# Tuning a Nanobody Against a Putative Pre-16S rRNA Nuclease

The target is a putative pre-16S rRNA nuclease from the Bacteroidota/Chlorobiota group, possibly one domain of it. The binder is a nanobody, a single antibody domain of 119 residues.

Target sequence: MRALAVDHGAVRIGLAISDELGMLARPLVVVNNSPNAAQQIAQIARDESVGIIVVGMPHHLDGRETDSTRRVQEFVAQLTPAAHCPVVEWDEAYTTRDAGTLMIASGVKKKKRSQRGQSDLWAAAIILQRWLDAQPR

Starting binder sequence: EVQLVESGGGLVQPGGSLRLSCAASGFTSDDYIDSWVRQAPGKGLEWVSYIIVSTGYTNYADSVKGRFTISRDNSKNTLYLQMNSLRAEDTASYYCARYRQSGSGPSVWGQGTLVTVSS

Modelled complex:
């Protein structure tokens, strides 16, 4: 089953997608965090025949909610009725370092790694790959 | 430890109906999304329908909308799929799957029940 992951940021939203078997995540696209973002992402999920959407949920190490957590929760509330498939939240702590490390391991060149939106794309791919690896198969 | 067991599959003619059941056991809360996923012979997994346990919100794949109905009996912790107007392309193994609506826990899957639609 194909899965889509969402790294919801205040300005930009990174998307990643799996293969049809749900084994390997890859970066897909960055979209602007606009009032229409949930509808745009729901349409991308439909066009790509996605069977589940995974939204990364930021949190403190002790599980406390933040303003970022509340913004993502509001986004999920908008996305759920717009999506044709289930939307699930995945609790992950990510850093810019983790995205950079994945880009290097995947062969992304240094100049390209510095481009706007690249860390957002690879953060989404980290979310998706970790979620896929946690699923039974 | 949630366990999911599907039942109700079988052989049916085109235009016929079947009702699938998914019995859940183990400790549960209402923080789940219960779903039906199918796999046609030689094909990948295809999402069919889901219900958000806490709210009762339901949704369906376009291919089954208007023909299939997902429901849940909370007192029996049992998920159902009523399948009407069955077509040959509905032939698949049907799995129930339980996803946590939030948090880091894994999904739980049943072993599947085979539905064959053939004249």
């Amino acid at each position: 089953m194909r899965a889509l992951a969402v790294d919801h940021g205040a300005v930009r939203i990174g998307l990643a997608i799996s293969d049809e078997l749900g084994m390997l995540a890859r970066p897909l696209v960055v979209v602007n965090n606009s009032p229409n973002a949930a509808q745009q992402i729901a349409q991308i999920a439909r066009d790509e025949s996605v069977g589940i959407i995974v939204v990364g949920m930021p949190h403190h190490l002790d599980g406390r909610e933040t303003d970022s957590t509340r913004r993502v929760q509001e986004f999920v509330a908008q996305l759920t009725p717009a999506a044709h498939c289930p939307v699930v939240e995945w609790d992950e702590a990510y850093t810019t370092r983790d995205a950079g490390t994945l880009m290097i391991a995947s062969g992304v060149k240094k100049k390209k790694r510095s481009q706007r939106g690249q860390s957002d794309l690879w953060a989404a791919a980290i979310i998706l790959q970790r979620w896929l690896d946690a699923q039974p198969r | 430890e949630v366990q999911l067991v599907e039942s109700g599959g079988g052989l049916v003619q085109p235009g016929g109906s079947l009702r699938l059941s998914c019995a859940a056991s183990g400790f549960t809360s209402d923080d789940y999304i219960d779903s039906w996923v199918r796999q046609a012979p030689g094909k990948g997994l295809e999402w069919v329908s889901y219900i958000i346990v806490s709210t009762g919100y339901t949704n369906y794949a376009d291919s089954v909308k208007g023909r299939f109905t997902i429901s849940r009996d909370n007192s029996k912790n049992t998920l159902y799929l009523q399948m009407n107007s069955l077509r040959a392309e509905d032939t698949a193994s049907y799995y129930c799957a339980r996803y946590r609506q939030s948090g880091s826990g894994p999904s739980v899957w049943g072993q599947g029940t085979l539905v064959t639609v053939s004249s």

Both chains are numbered sequentially, so binder numbers may differ from standard antibody numbering. Every structure here is a computed model, and every gain, loss or neutral result is a computational estimate, not a measurement.

## The site and the starting contacts

The site combines a strand running from the target's V87 to D91, a nearby loop holding A83, H84, C85 and P86, and the chain's end around Q135 and P136. It is largely hydrophobic, with two acidic residues, E89 and D91, on the strand.

In the starting model, the binder's framework residues L45 and W47 cover M1 and the loop. From CDR2, Y50 packs against C85 and P86, while N59 hydrogen-bonds to the backbone of A83. CDR3 does the rest: Y99 sits against I52 and W131, Q101 pairs backbone to backbone with E89, S102 and S104 lie against E89 and W90, and S107 hydrogen-bonds to Q135.

Each candidate below carries one mutation and is compared with the parent, the best design so far.

## The C85–P86 patch and the ends of CDR3

The first candidate carries Y50→M in CDR2. It ranks far worse than the parent, which stays unchanged. Y50 packs on the target's C85 and P86; with M50 the model no longer settles on a reliable placement. Methionine is hydrophobic but has no aromatic ring, which may be what this patch misses.

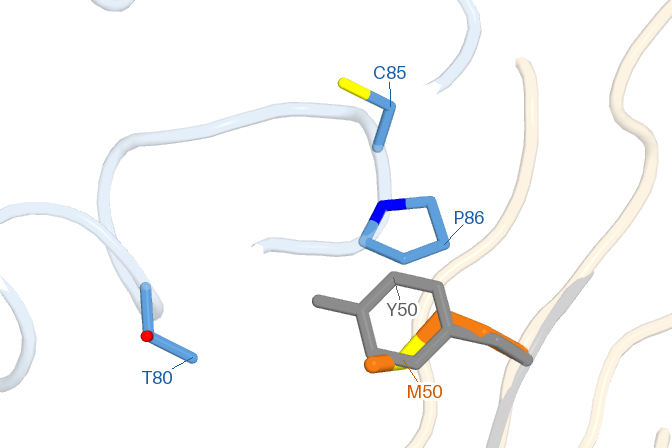
Y50→M laid onto the earlier design's pose, with the old side chain in gray, the new one in orange, and the target's T80, C85 and P86 in blue. Throughout, dashed lines are the polar contacts of just the one model drawn; the text goes by what most predictions agree on, which may be fewer bonds.

Next comes S107→T, near the end of CDR3. Predicted binding is reduced, so the parent keeps S107. That serine makes two hydrogen bonds to the target's Q135, one from its backbone and one from its side chain. Threonine keeps the hydroxyl but adds a methyl group, and the extra bulk may be unwelcome. No dependable pose emerges to show more.

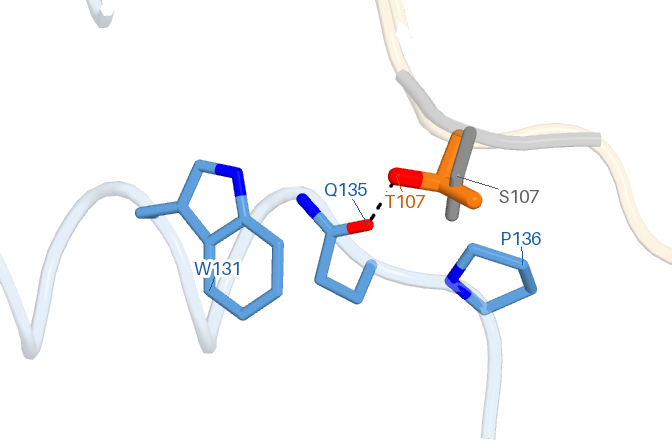
S107→T beside the target's W131, Q135 and P136.

With S102→M, in the middle of CDR3, the candidate ranks worse and is set aside. S102 lies against the target's E89. Methionine is larger and nonpolar, probably a poor partner for a charged glutamate, although its own contacts cannot be read with any certainty.

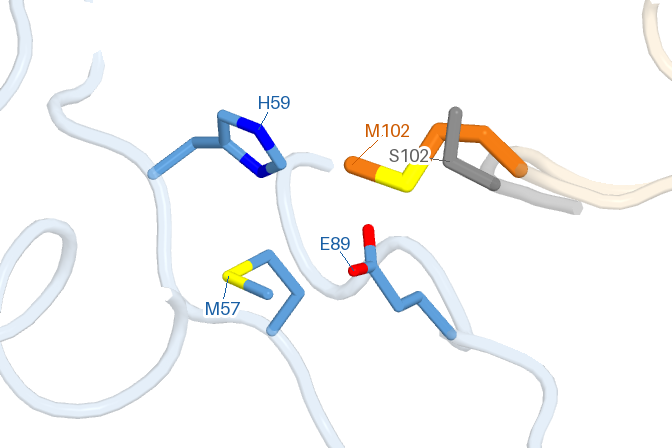
S102→M beside the target's M57, H59 and E89.

Position 107 returns with S107→G, which is predicted to bind far worse; the parent stands. Glycine has no side chain, so it cannot replace the serine's side-chain hydrogen bond to the target's Q135. That loss probably matters, though the model gives no trustworthy position for the variant.

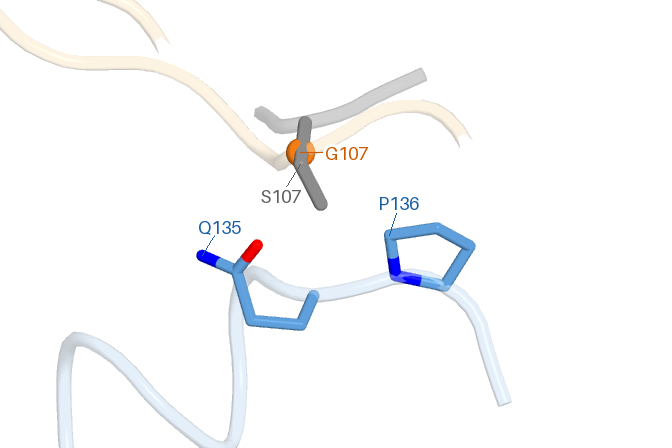
S107→G beside the target's Q135 and P136.

In CDR2, Y57→I is also predicted to bind worse, and it is not kept. Y57 only grazes the target's T80 and P81 in the parent. Isoleucine is hydrophobic but smaller and not aromatic, so even this light contact may depend on the tyrosine's ring. The variant's placement is left unresolved.

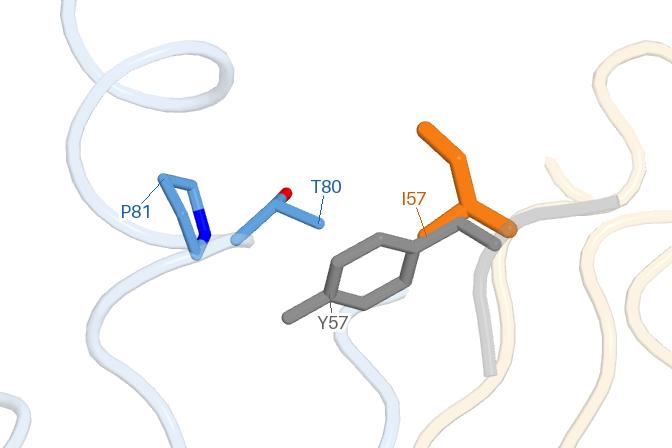
Y57→I beside the target's T80 and P81.

A third substitution at the end of CDR3, S107→V, ranks far worse, leaving the parent as it was. Valine's side chain is nonpolar and cannot hydrogen-bond to the target's Q135 as serine's does, a likely part of the cost. Again, the predicted pose is too uncertain to list new contacts.

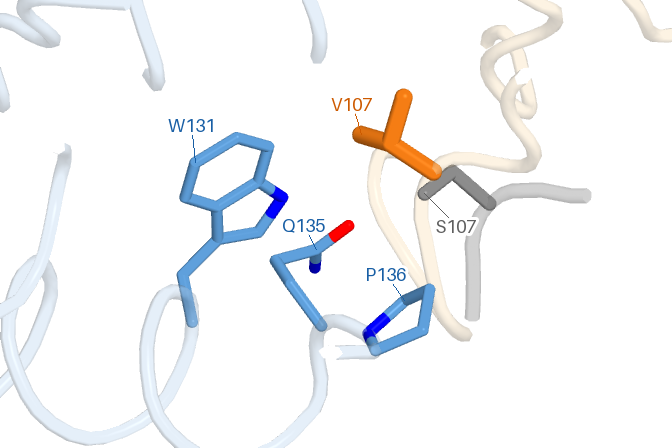
S107→V beside the target's W131, Q135 and P136.

## The W90–D91 strand edge and its surroundings

S104→N changes a CDR3 residue that packs on the target's W90. This candidate is predicted to bind far better and becomes the new parent. N104 still packs on W90, but now also reaches D91 and hydrogen-bonds to its backbone. The longer, polar amide side chain plausibly accounts for the gain.

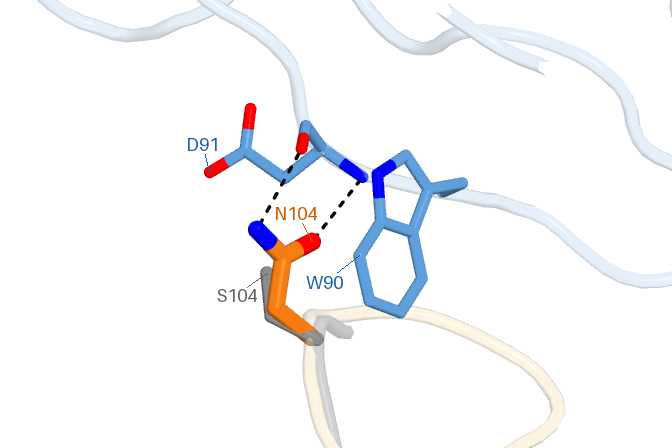
S104→N beside the target's W90 and D91.

On this new parent, Y57→L ranks worse and is dropped. The tyrosine's light touch on the target's T80 and P81 gives way to no lasting contact at all. Like isoleucine, leucine is hydrophobic without being aromatic, which again suggests a role for the ring.

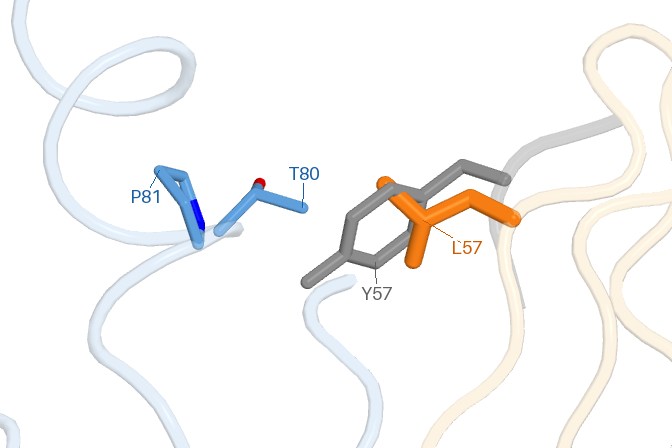
Y57→L beside the target's T80 and P81.

Q101→W, in CDR3, is predicted to bind far worse, so Q101 remains. In the parent, this residue's backbone hydrogen-bonds to the backbone of the target's E89. Tryptophan is much bulkier than glutamine and may not fit so close to the strand, but the modelled pose is too doubtful to show whether the pairing survives.

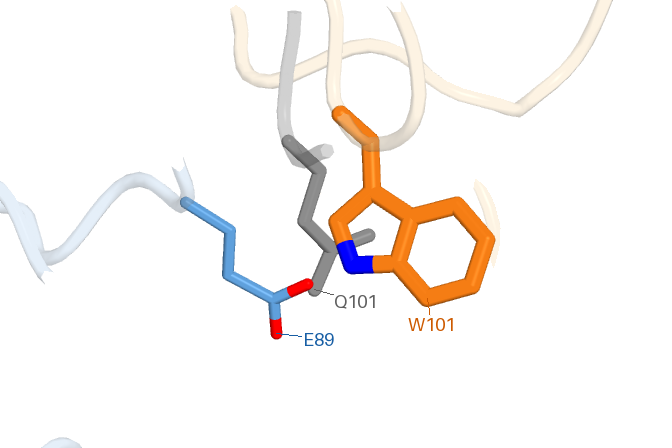
Q101→W laid onto the earlier design's pose, beside the target's E89.

Y99→F removes a single hydroxyl group from CDR3. Predicted binding is nonetheless much reduced, and the parent is retained. Y99 packs on the target's I52 and W131, and phenylalanine keeps the aromatic ring that would do so. The hydroxyl therefore seems to matter, but the listed contacts do not show how.

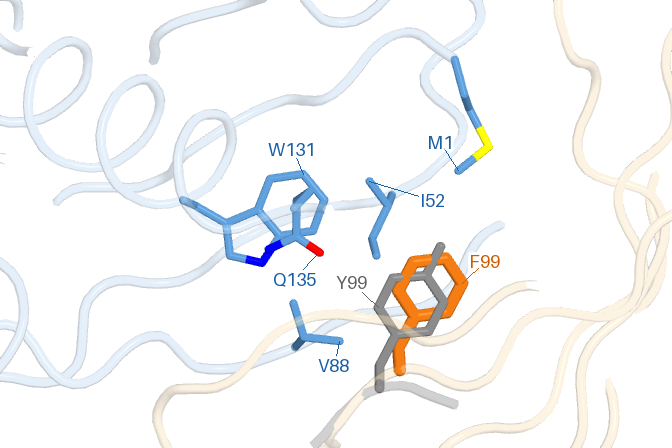
Y99→F beside the target's M1, I52, V88, W131 and Q135.

The next candidate, G105→N, places a side chain where CDR3 had none. It ranks far worse and goes no further. G105 makes only slight contact with the target's W90 and Q135. The added bulk may crowd this spot; the model does not commit to a binding position.

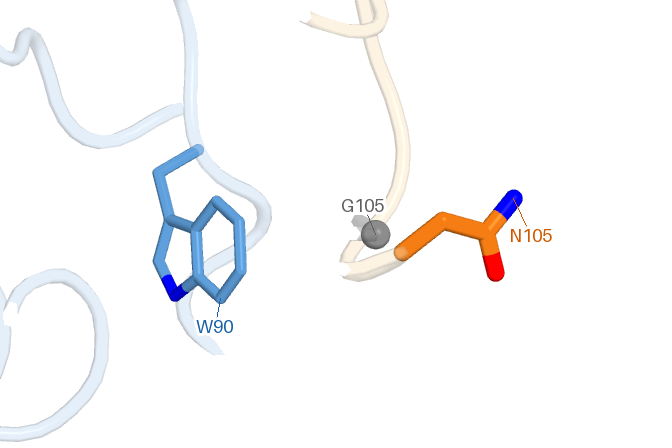
G105→N beside the target's W90.

Y57→S is predicted to bind far worse than the parent, which does not change. Serine is small and polar, so it loses both the size and the aromatic ring that tyrosine offers near the target's T80 and P81. No firm pose is available to test that reading.

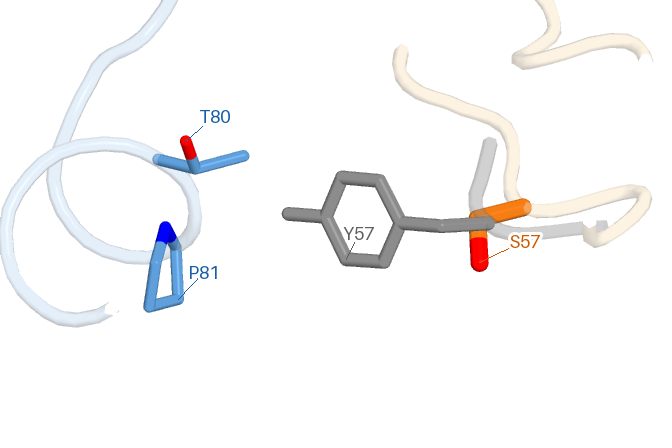
Y57→S beside the target's T80 and P81.

## The E89–D91 stretch

G103→T sits between S102 and N104 in CDR3. Predicted binding is improved, and T103 joins N104 in the parent. The contacts do not explain why: G103 lightly touches the target's E89, W90 and D91, whereas T103 holds no steady contact with the target.

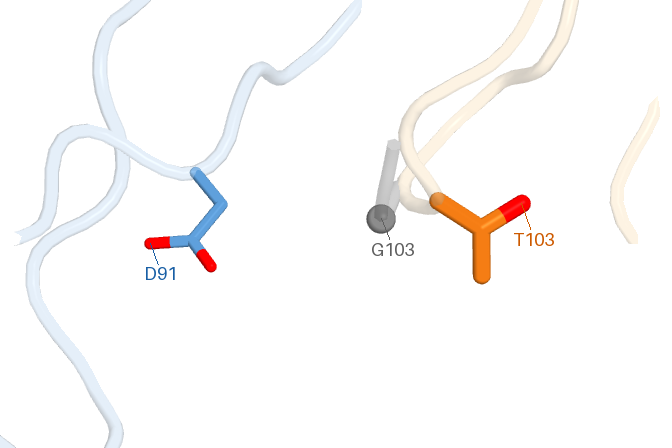
G103→T beside the target's D91.

Its neighbor changes next, with S102→R. This candidate ranks far better and becomes the parent, now carrying R102, T103 and N104. Both the old serine and the new arginine pack on the target's E89. Arginine's positive charge beside an acidic residue is a reasonable explanation for the gain, although no salt bridge is listed in this model.

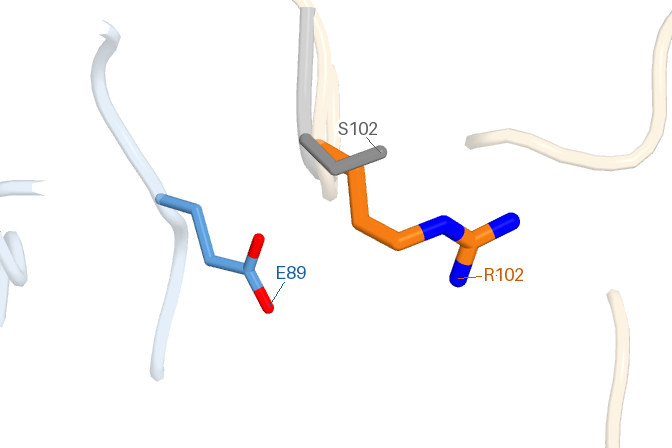
S102→R beside the target's E89.

N104→S then restores the original residue at 104 with R102 and T103 in place. It is predicted to bind far worse, and N104 stays. Serine still packs on the target's W90 and hydrogen-bonds to the backbone of D91, but it no longer packs on D91. R102 even gains a salt bridge with E89. The smaller side chain's lost packing may contribute, yet the contacts hardly account for so large a drop.

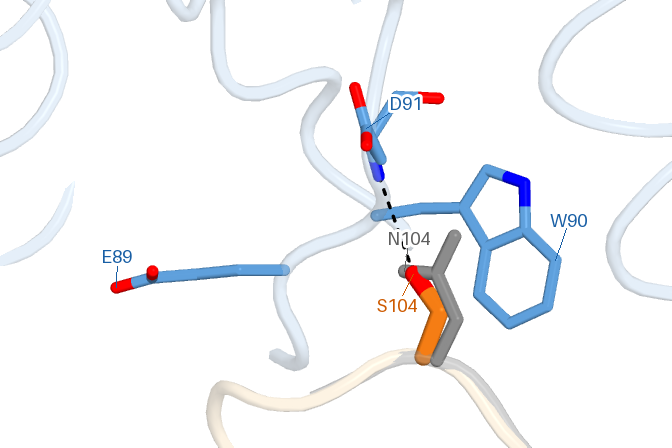
N104→S beside the target's E89, W90 and D91.

## The A83 hydrogen bond and the CDR3 flanks

Back in CDR2, N59→E ranks far worse, and the parent holds. N59's side chain hydrogen-bonds to the backbone of the target's A83. Glutamate is longer and negatively charged where asparagine is neutral, so it is probably a poor substitute. The variant's pose is not reliable enough to confirm the bond's loss.

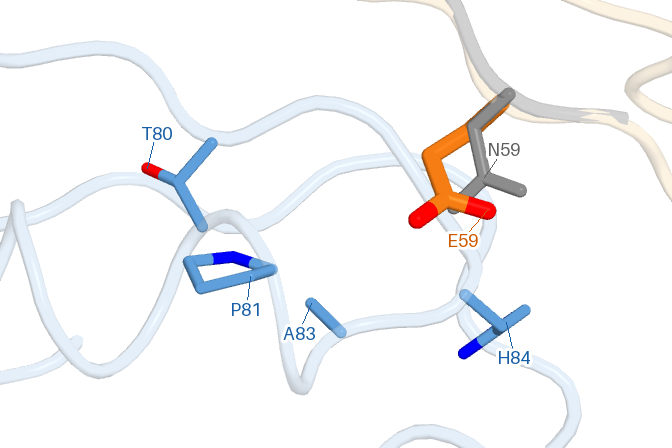
N59→E laid onto the earlier design's pose, beside the target's T80, P81, A83 and H84.

Q101→A trims a CDR3 side chain, and predicted binding is reduced; Q101 is kept. The backbone pairing with the target's E89 survives, and R102 gains a salt bridge to that same residue. However, the binder's I33, in CDR1, no longer packs on the target's P86, and this lost hydrophobic contact may be part of the cost.

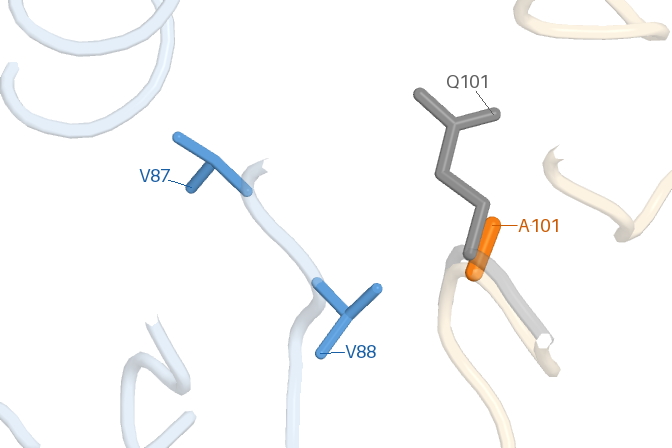
Q101→A beside the target's V87 and V88.

With P106→G, also in CDR3, the candidate is predicted to bind worse, and P106 stays. Proline brushes the target's A134, Q135 and P136; glycine still brushes the first two but not P136. Losing the side chain's bulk may explain this, though the contact was slight to begin with.

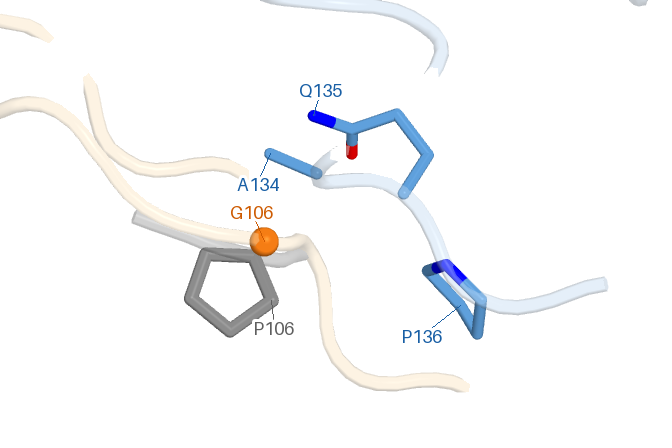
P106→G beside the target's A134, Q135 and P136.

## The resulting interface

The best design overall is the parent carrying S102→R, G103→T and S104→N. It is predicted to bind far better than the starting binder, and its modelled interface is confident.

Final binder sequence: EVQLVESGGGLVQPGGSLRLSCAASGFTSDDYIDSWVRQAPGKGLEWVSYIIVSTGYTNYADSVKGRFTISRDNSKNTLYLQMNSLRAEDTASYYCARYRQRTNGPSVWGQGTLVTVSS

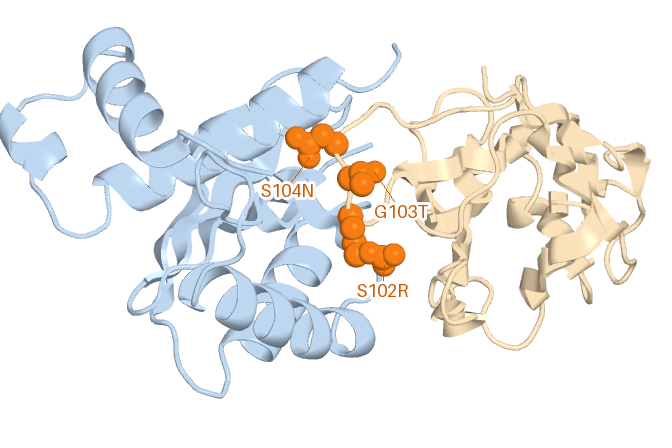
The whole final complex, with the target in pale blue, the binder in pale orange, and the side chains that differ from the start as orange spheres.

## What this target wants from a binder

The predictions favor an aromatic anchor at each end of the site. Y50 suits the C85–P86 patch, where methionine fares far worse, and Y99 suits I52 and W131, where even phenylalanine falls well short. Y57 also favors tyrosine: isoleucine and leucine rank worse, and serine far worse.

Along the strand, they favor a positive charge at 102 facing E89, and asparagine at 104 to pack on W90 and D91 and bond to D91's backbone. Asparagine outranks serine at 104 both before and after the neighboring changes. Threonine at 103 helps for reasons the contacts leave open, and its benefit was seen only with N104 already present.

Elsewhere, the predictions favor leaving well-matched residues alone. N59 serves A83's backbone with a neutral amide, and a charged glutamate does poorly there. S107 meets Q135 with a small hydroxyl side chain; removing the hydroxyl is predicted to cost more than adding a methyl group. Q101 tolerates neither a much larger nor a much smaller side chain well, while G105 and P106 each fared worse in the one change tried. Above all, a backbone hydrogen bond does not make a position free to vary: at 101 and 107, the side chain still appears to count.